The starting design was a nanobody (VHH) modelled against a putative Se/S carrier protein-like domain-containing protein from Bacillota. It sat on the target mainly through its second and third binding loops, CDR2 and CDR3.

Target sequence: MTEKYPFFMITFPSVHHALRFESRMKGSGTSFQLVPVPREISSSCGVAAKVTATSERALIDTVEKVGVEYDSIYLYQSPKEKPRLLKRVE

Starting nanobody: QVQLVESGGGVVQPGRSLRLSCAASGFTSSINWMGWYRQAPGKQRELVARITPRGSSINYADSVKGRFTISRDNSKNTMYLQMNSLKPEDTAVYYCAAEVWLSVYDSELYWGQGTQVTVSS

Predicted structure:
């Protein structure tokens, strides 16, 4: 199966934050998985959340309802484009 | 030992502003979010705004979006709610709240004593 685009990548301050995010995301009904952080993006820990959402607004709304601290959000729009940084916290 | 102490409530005319403060003590890096809830007479307590420690996630009730701004000053362990363009329907007791992680999956919610905000002519 080929990678489905677009998708979002969320990075976290720690593995604990990623696990908390995962736990609360399962209650939201949004499709996601925890993955190793891709080499092309920077992260405080080696685990990120790959989230499939139809729009940036839909993703942001979901993440805000989850209410767990994160570091950054990237958009992967196509396989040939570099990911676009949507938000970085610090 | 955790304490949340609100201040800044009062009586103001419609269209004016107030700034609420919540001083936190006994908290460490285990806080998930802090926020403001409000309760008007005869109504259920409702979320007004909440913020994660570094502000990555901020959530507002639809009724206050564009008028209220939540913020934190981590150097003072203090959270603020700037309330602009106040309306009579904003009249309520405003409570500071904090969700604290006890473990990876378990959390506990702490409440302040509340501060009264009254918006009337």
């Amino acid at each position: 199966m080929t990678e489905k685009y677009p998708f979002f990548m969320i990075t976290f301050p720690s593995v604990h934050h990623a696990l908390r995010f995962e736990s609360r995301m399962k209650g939201s009904g949004t499709s996601f998985q925890l993955v190793p952080v891709p080499r092309e993006i920077s992260s405080s820990c080696g685990v990120a959340a790959k989230v499939t959402a139809t729009s940036e607004r839909a993703l942001i709304d979901t993440v805000e309802k989850v209410g767990v601290e994160y570091d950054s959000i990237y958009l992967y729009q196509s396989p040939k484009e570099k990911p676009r940084l949507l938000k970085r916290v610090e | 030992q955790v304490q949340l102490v609100e201040s800044g409530g009062g009586v103001v005319q419609p269209g004016r502003s107030l700034r609420l403060s919540c001083a936190a003590s006994g908290f460490t890096s285990s806080i998930n979010w802090m926020g403001w809830y409000r309760q008007a007479p005869g109504k259920q307590r409702e979320l007004v705004a909440r913020i994660t420690p570094r502000g990555s996630s901020i959530n507002y009730a639809d009724s206050v979006k564009g008028r209220f701004t939540i913020s934190r000053d981590n150097s003072k362990n203090t959270m603020y709610l700037q309330m602009n363009s106040l309306k009579p329907e904003d009249t309520a007791v405003y409570y500071c709240a904090a969700e604290v992680w006890l473990s990876v999956y378990d959390s506990e919610l702490y409440w302040g004593q509340g501060t009264q905000v009254t918006v009337s002519s």

Residues are numbered sequentially along each chain, not by an antibody scheme. In CDR2, Arg50, Thr52, Arg54 and Ser56 formed hydrogen bonds and salt bridges along the target segment from Glu64 to Asp71. In CDR3, Glu99, Trp101, Val104 and Tyr105 met the target's helical surface from His16 to Arg24. All structures and binding changes described here were computed, and none was checked by experiment. Each variant was made from the best design so far, called the parent sequence.

## Variant 1: CDR2 and CDR3

Gly55Met, Ser56Val and Ser103Gln together were predicted to diminish binding greatly. Binder Ser56 had hydrogen-bonded to target Glu69, Tyr70 and Lys87, partly through its hydroxyl, whereas the other two positions only grazed the target. Valine has no hydroxyl, which suggests a cause, although the variant gave no reliable model in which to check it.

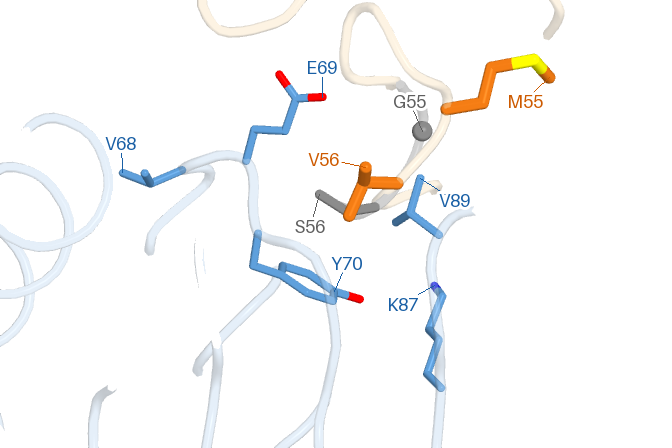
Ser56Val and Gly55Met near target Glu69, Tyr70 and Lys87, with old side chains gray, new ones orange and target residues blue. Only one of the repeated predictions is pictured each time, with dashes for its possible hydrogen bonds; some don't hold up in repeat predictions, and the text doesn't count them.

## Variant 2: All three loops

With Trp33Tyr, Pro53Ser and Trp101Phe, predicted binding was far weaker. Of these binder residues, only Trp101 had made substantial contact, lying against target Arg20 and Arg24. A smaller ring may cover those long side chains less well, but losing the rigid proline could also have loosened CDR2.

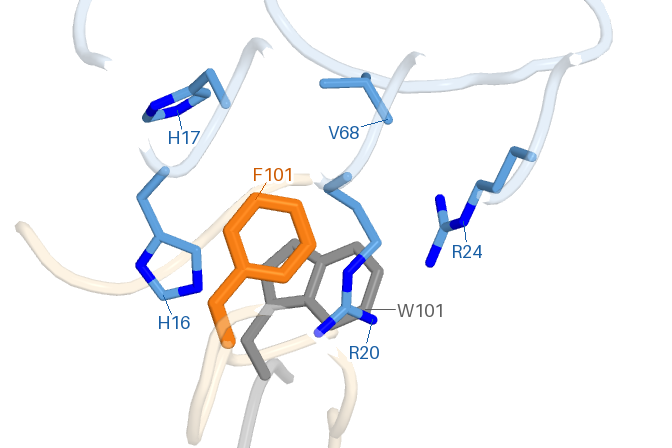
Trp101Phe beside target His16, Arg20 and Arg24.

## Variant 3: Position 103

Ser103Thr left predicted binding essentially unchanged. Both serine and threonine merely brushed target Arg20, so the extra methyl group apparently had little to gain or disturb. The substitution was not kept.

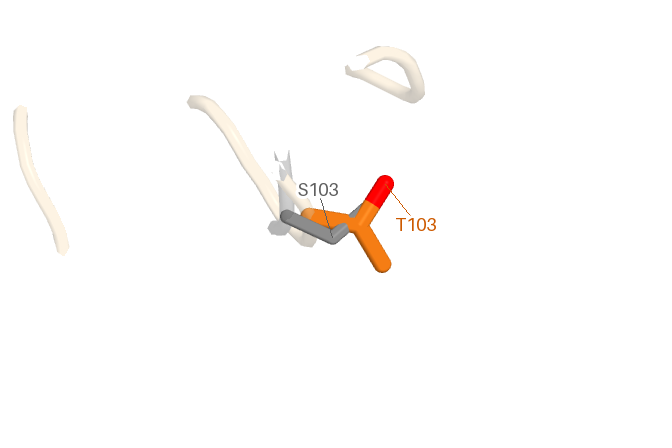
Ser103Thr, with no target residue near enough to be drawn.

## Variant 4: CDR2 and CDR3

Combining Arg50Lys, Ser56Asn and Val104Leu was predicted to destabilize the complex severely. Binder Arg50 had hydrogen-bonded to the backbone of target Glu64 and Lys65, Ser56 had engaged the adjoining target loop, and Val104 had rested on target His16 and Leu19. Each replacement preserved chemical class, so exact shape probably mattered at one or more of these sites.

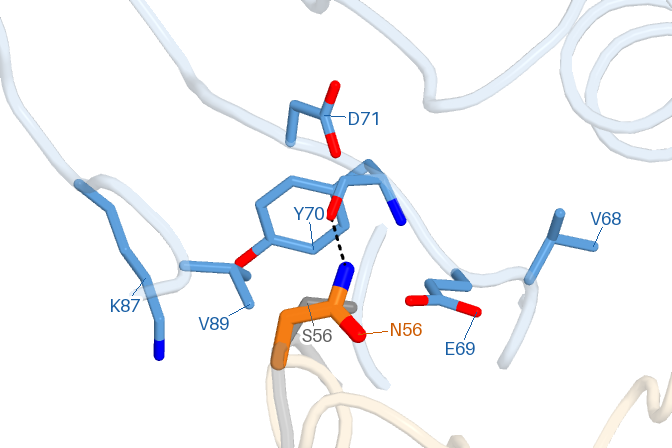
Ser56Asn among target Glu69, Tyr70, Lys87 and Val89.

## Variant 5: CDR2 and CDR3

Thr52Gln, Ile58Met and Tyr105Ala gave weaker predicted binding. The longer Gln52 reached the backbone of target Gly67 but lacked threonine's hydrogen bond to target Glu69, and binder Arg54 and Ser56 lost their backbone bonds to that glutamate. Ala105 also gave up the packing against target Leu19 and Ser23, so either loop could have been responsible.

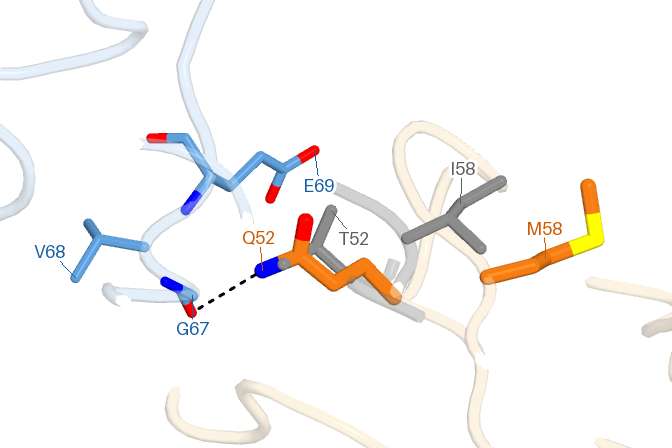
Thr52Gln and Ile58Met, shown with target Gly67, Val68 and Glu69.

## Variant 6: Position 52

Thr52Ser alone was predicted to diminish binding sharply. Threonine had hydrogen-bonded to target Glu69 while packing against it and Val68; with serine, the nanobody could not be placed reliably. Since serine keeps the hydroxyl, the missing methyl group probably supplied packing or held that hydroxyl in position.

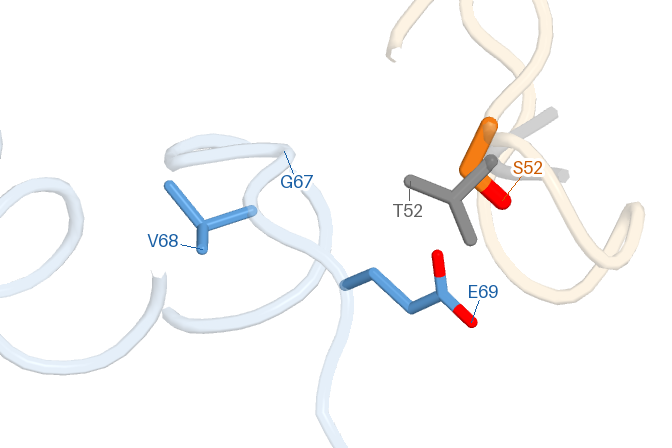
Thr52Ser next to target Gly67, Val68 and Glu69.

## Variant 7: Position 104

After Val104Tyr, predicted binding was weaker. Tyrosine still lay against target His16 and Leu19, but its backbone no longer hydrogen-bonded to target Arg20, and binder Tyr105 lost its packing on Leu19. The larger ring seems to have shifted CDR3.

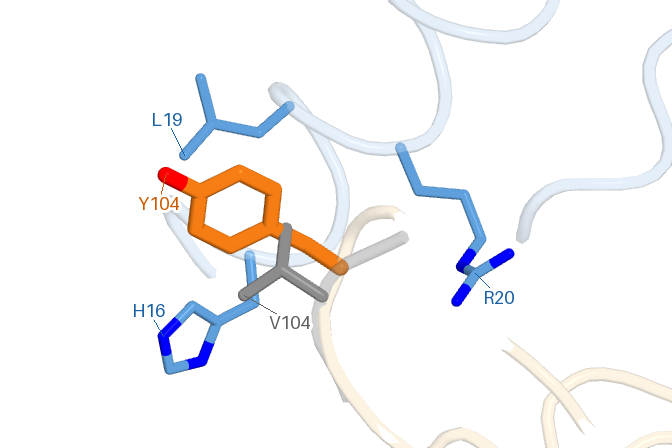
Val104Tyr with target His16, Leu19 and Arg20.

## Variant 8: CDR2

Arg50Gly, Ser56Asn and Asn59Asp were jointly predicted to destabilize the complex greatly. Glycine removed the side chain that had bonded to the backbone of target Glu64 and Lys65, while asparagine may have been too large for the serine's place by target Glu69 and Tyr70. No dependable model was available to separate the effects.

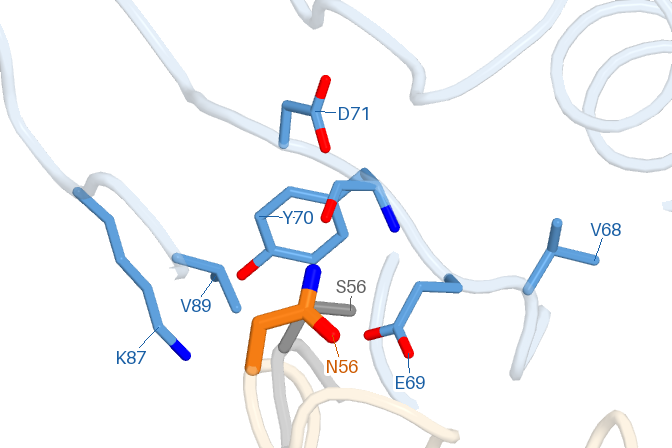
Ser56Asn overlaid on the parent's pose, near target Glu69, Tyr70 and Lys87.

## Variant 9: Position 105

Tyr105Phe made no appreciable difference to predicted binding. Phenylalanine retained the contacts with target Leu19 and Ser23, suggesting that the hydroxyl was dispensable, although binder Val104 stopped packing against Leu19. The parent sequence kept its tyrosine.

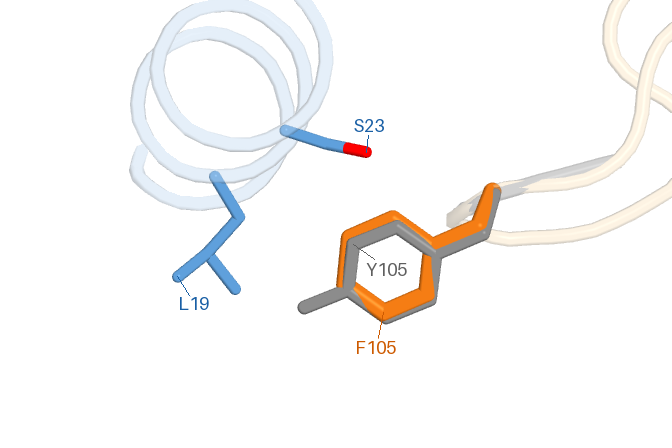
Tyr105Phe beside target Leu19 and Ser23.

## Variant 10: CDR1 and CDR3

The set Trp33Tyr, Ser103Thr and Leu109Ile was predicted to diminish binding. These positions touched the target lightly or not at all, so their own contacts explained little. The effect may have been indirect: binder Arg50 came close to the similarly charged target Arg24, and binder Tyr105 lost its packing on target Leu19.

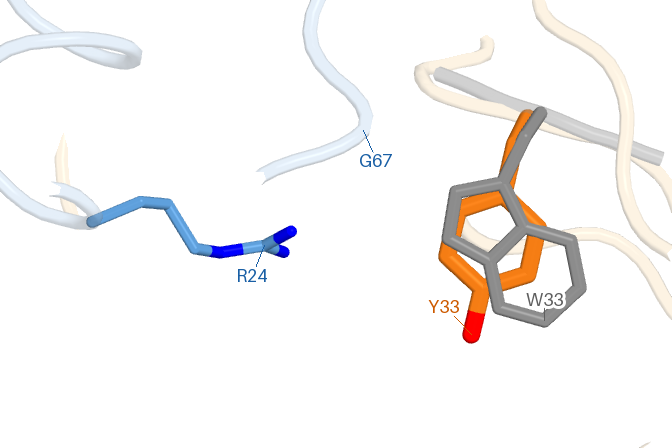
Trp33Tyr with target Arg24 and Gly67.

## Variant 11: Position 57

Ser57His made predicted binding much weaker. This CDR2 serine had lightly touched target Val63, Glu64 and the stretch from Gly67 to Tyr70. Such surroundings probably left no room for a histidine ring, since even a residue with faint contacts can be tightly enclosed.

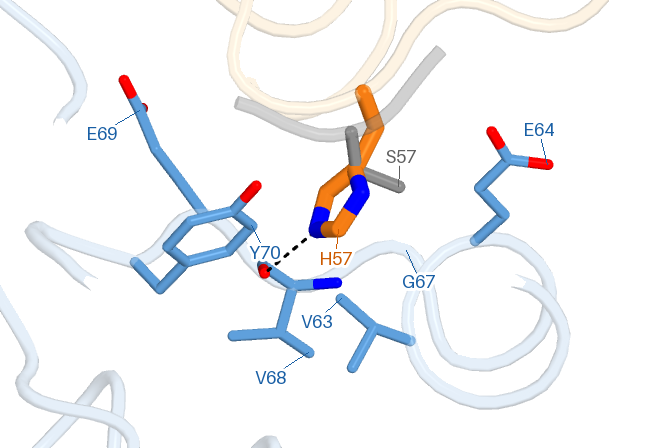
Ser57His amid target Val63, Glu64 and Gly67 through Tyr70.

## Variant 12: CDR2

Together, Thr52Asp, Gly55Tyr and Ser57Asn were predicted to destabilize the complex severely. Aspartate introduced a negative charge where threonine had bonded to the negative target Glu69, and the other substitutions added bulk beside the same target loop. Repulsion and crowding were both plausible, though the bound arrangement was uncertain.

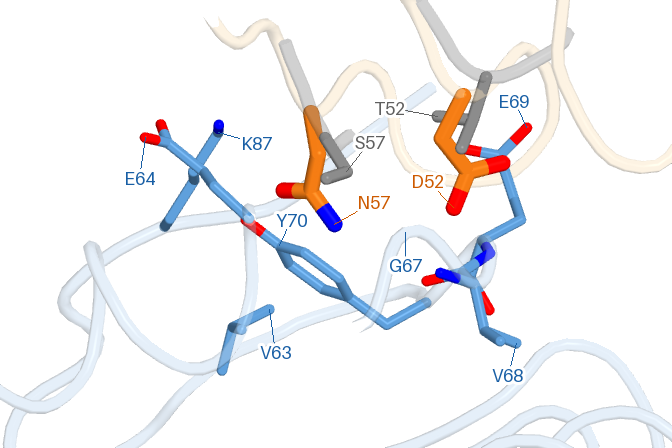
Ser57Asn and Thr52Asp superimposed on the parent's pose, with target Glu64, Val68 and Glu69.

## Variant 13: CDR2 and CDR3

For Ile58Thr, Trp101Phe and Tyr105Asp, predicted binding was far weaker. Two binder rings had covered the target helix: the one against Arg20 and Arg24 shrank, and the one against Leu19 and Ser23 gave way to a charge. Lost packing was a likely cause, but no single substitution could be blamed.

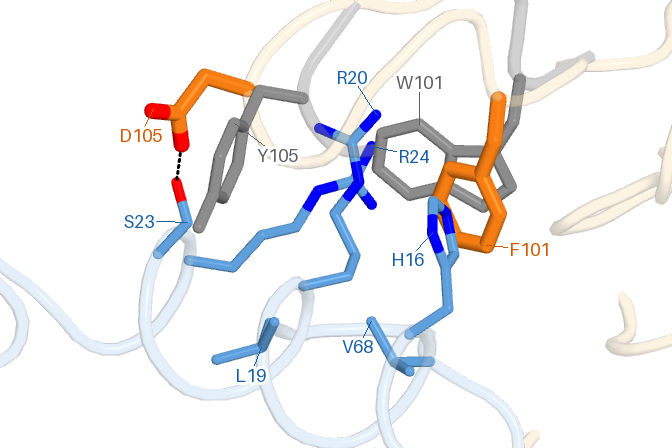
Trp101Phe and Tyr105Asp along target Leu19, Arg20, Ser23 and Arg24.

## Variant 14: All three loops

Asn32Ser, Asn59Asp and Glu99Asp were predicted to boost binding, and this variant became the parent sequence. Asp59 formed a salt bridge with target Lys65, which asparagine had only grazed. The shorter Asp99 paired with target Arg20 instead of Arg24, while binder Trp101 exchanged target Arg24 for His16. Binder Ser57 also gained a hydrogen bond to the backbone of target Glu64.

These changes apparently outweighed the costs. Ser32 lacked asparagine's bond to the backbone of target Gly67, and binder Arg50 lost its bond to target Glu64 and approached target Arg24. The contribution of each substitution remained unresolved.

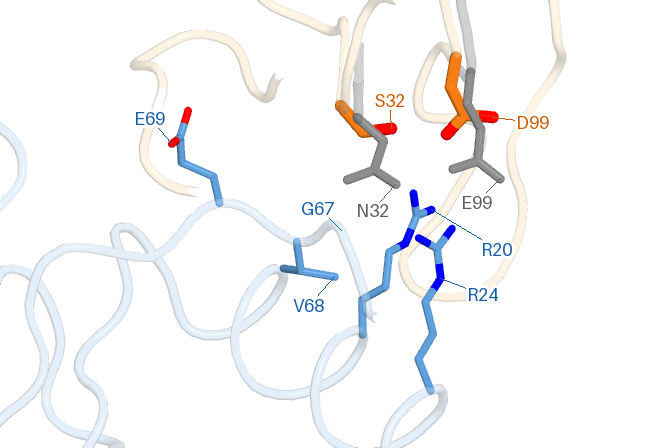
Asn32Ser and Glu99Asp with target Arg20, Arg24 and Gly67.

## Variant 15: CDR2 and CDR3

Adding Arg54Lys, Ser57Met and Val104Gln to the new parent sequence was predicted to diminish binding greatly. Binder Arg54 had paired with target Asp71, Ser57 had bonded to the backbone of target Glu64, and Val104 had contacted target His16 and Leu19. Any of these interactions could have suffered, and methionine may have crowded position 57 as suspected for histidine.

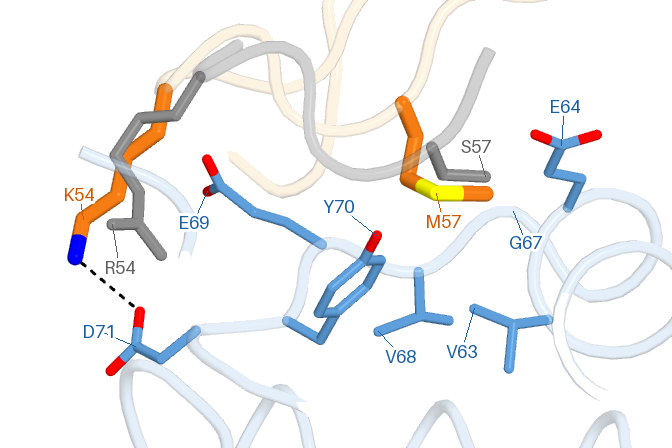
Arg54Lys and Ser57Met near target Glu64, Glu69, Tyr70 and Asp71.

## Variant 16: Position 103

With Ser103Asn, predicted binding was weaker. Both residues hydrogen-bonded through their backbone to target Arg20, and binder Asp99 even gained a salt bridge with target Arg24. The contacts did not explain this result.

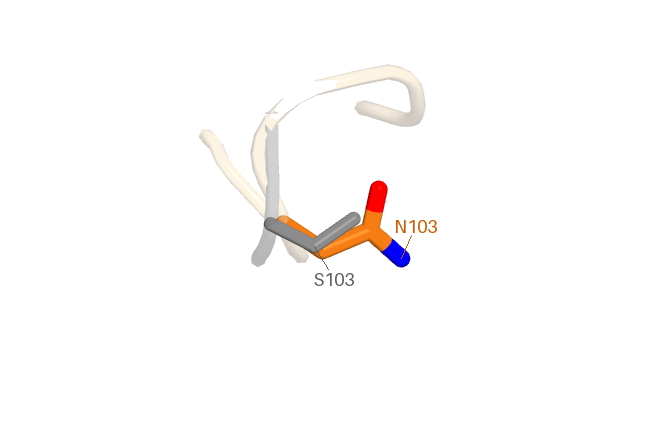
Ser103Asn, without any target residue in drawing range.

## Variant 17: CDR2 and CDR3

Thr52Tyr, Gly55Arg and Val104Tyr in combination were predicted to destabilize the complex greatly. All added bulk: the first two near target Glu69, the third against target His16 and Leu19. Val104Tyr had already been unfavorable alone, and a ring at position 52 probably could not reproduce threonine's close fit.

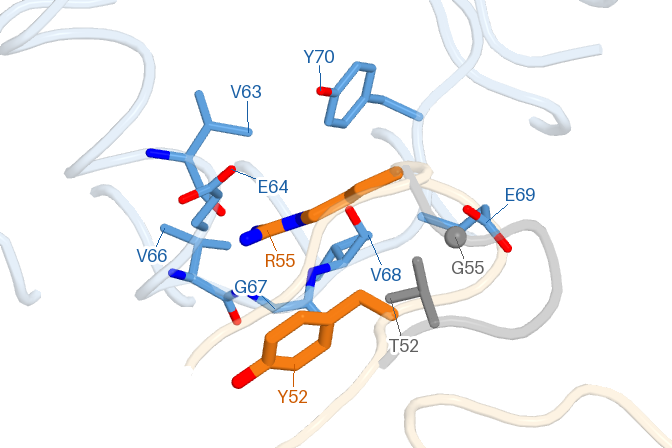
Gly55Arg and Thr52Tyr placed on the parent's pose, beside target Gly67 through Tyr70.

## Variant 18: Position 59

Asp59Trp was predicted to stabilize the complex and was carried forward. It traded the salt bridge with target Lys65 for packing against both Glu64 and Lys65. Binder Arg50 regained its bond to the backbone of target Glu64, and binder Ser57 gained one to that of target Val63. Glutamate and lysine have nonpolar stems, and covering these with a broad ring may have been worth more than the ion pair.

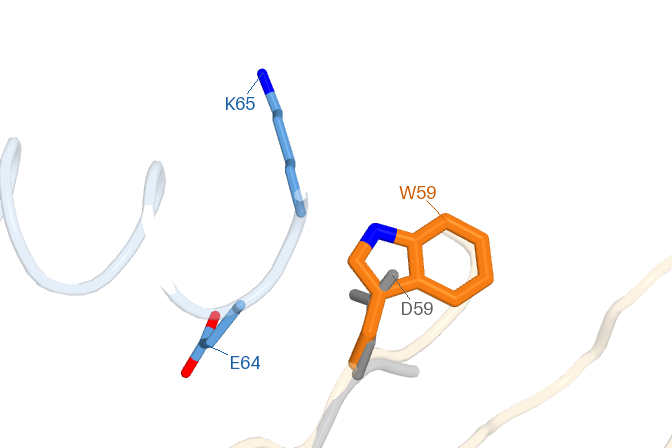
Asp59Trp against target Glu64 and Lys65.

## The resulting design and the target's preferences

The best design carried Asn32Ser, Asn59Trp and Glu99Asp relative to the start. Its predicted binding was far stronger, and its interface was modelled with confidence.

Final nanobody: QVQLVESGGGVVQPGRSLRLSCAASGFTSSISWMGWYRQAPGKQRELVARITPRGSSIWYADSVKGRFTISRDNSKNTMYLQMNSLKPEDTAVYYCAADVWLSVYDSELYWGQGTQVTVSS

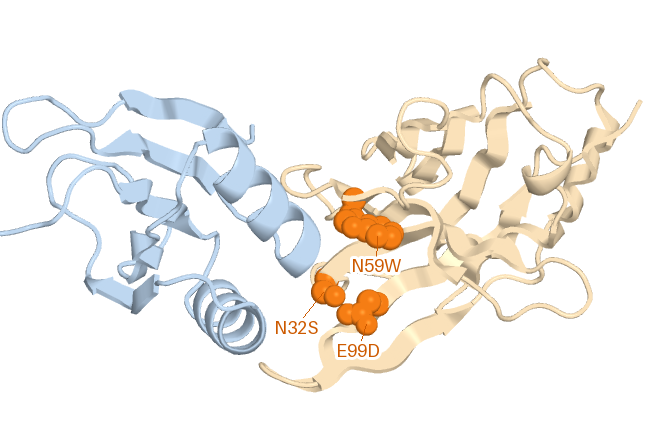
The whole final complex, with the target pale blue, the binder pale orange and side chains that differ from the start as orange spheres.

The predictions favored a binder that held two patches of this target. Along target Val63 to Asp71, they favored a closely fitted CDR2: threonine at 52 for both packing and hydrogen bonding, and small serines at 56 and 57 bonded to the target backbone. Binder Arg50 also reached that backbone, Arg54 paired with target Asp71, and tryptophan at 59 covered target Glu64 and Lys65. Single substitutions supported the choices at 52, 57 and 59, whereas the others rested on contacts and combined changes.

On the helix around target Arg20, the favored CDR3 offered an acidic residue at 99, tryptophan at 101, a compact valine at 104 and an aromatic ring at 105. Binder Ser103, Val104, Asp106 and Ser107 added hydrogen bonds to that arginine, mostly through their backbones. The predictions argued against trimming or enlarging binder Thr52, adding bulk at 57 or 104, and placing asparagine at 103. Less directly, they also discouraged replacing binder Ser56 or reducing the aromatic cover over the target helix.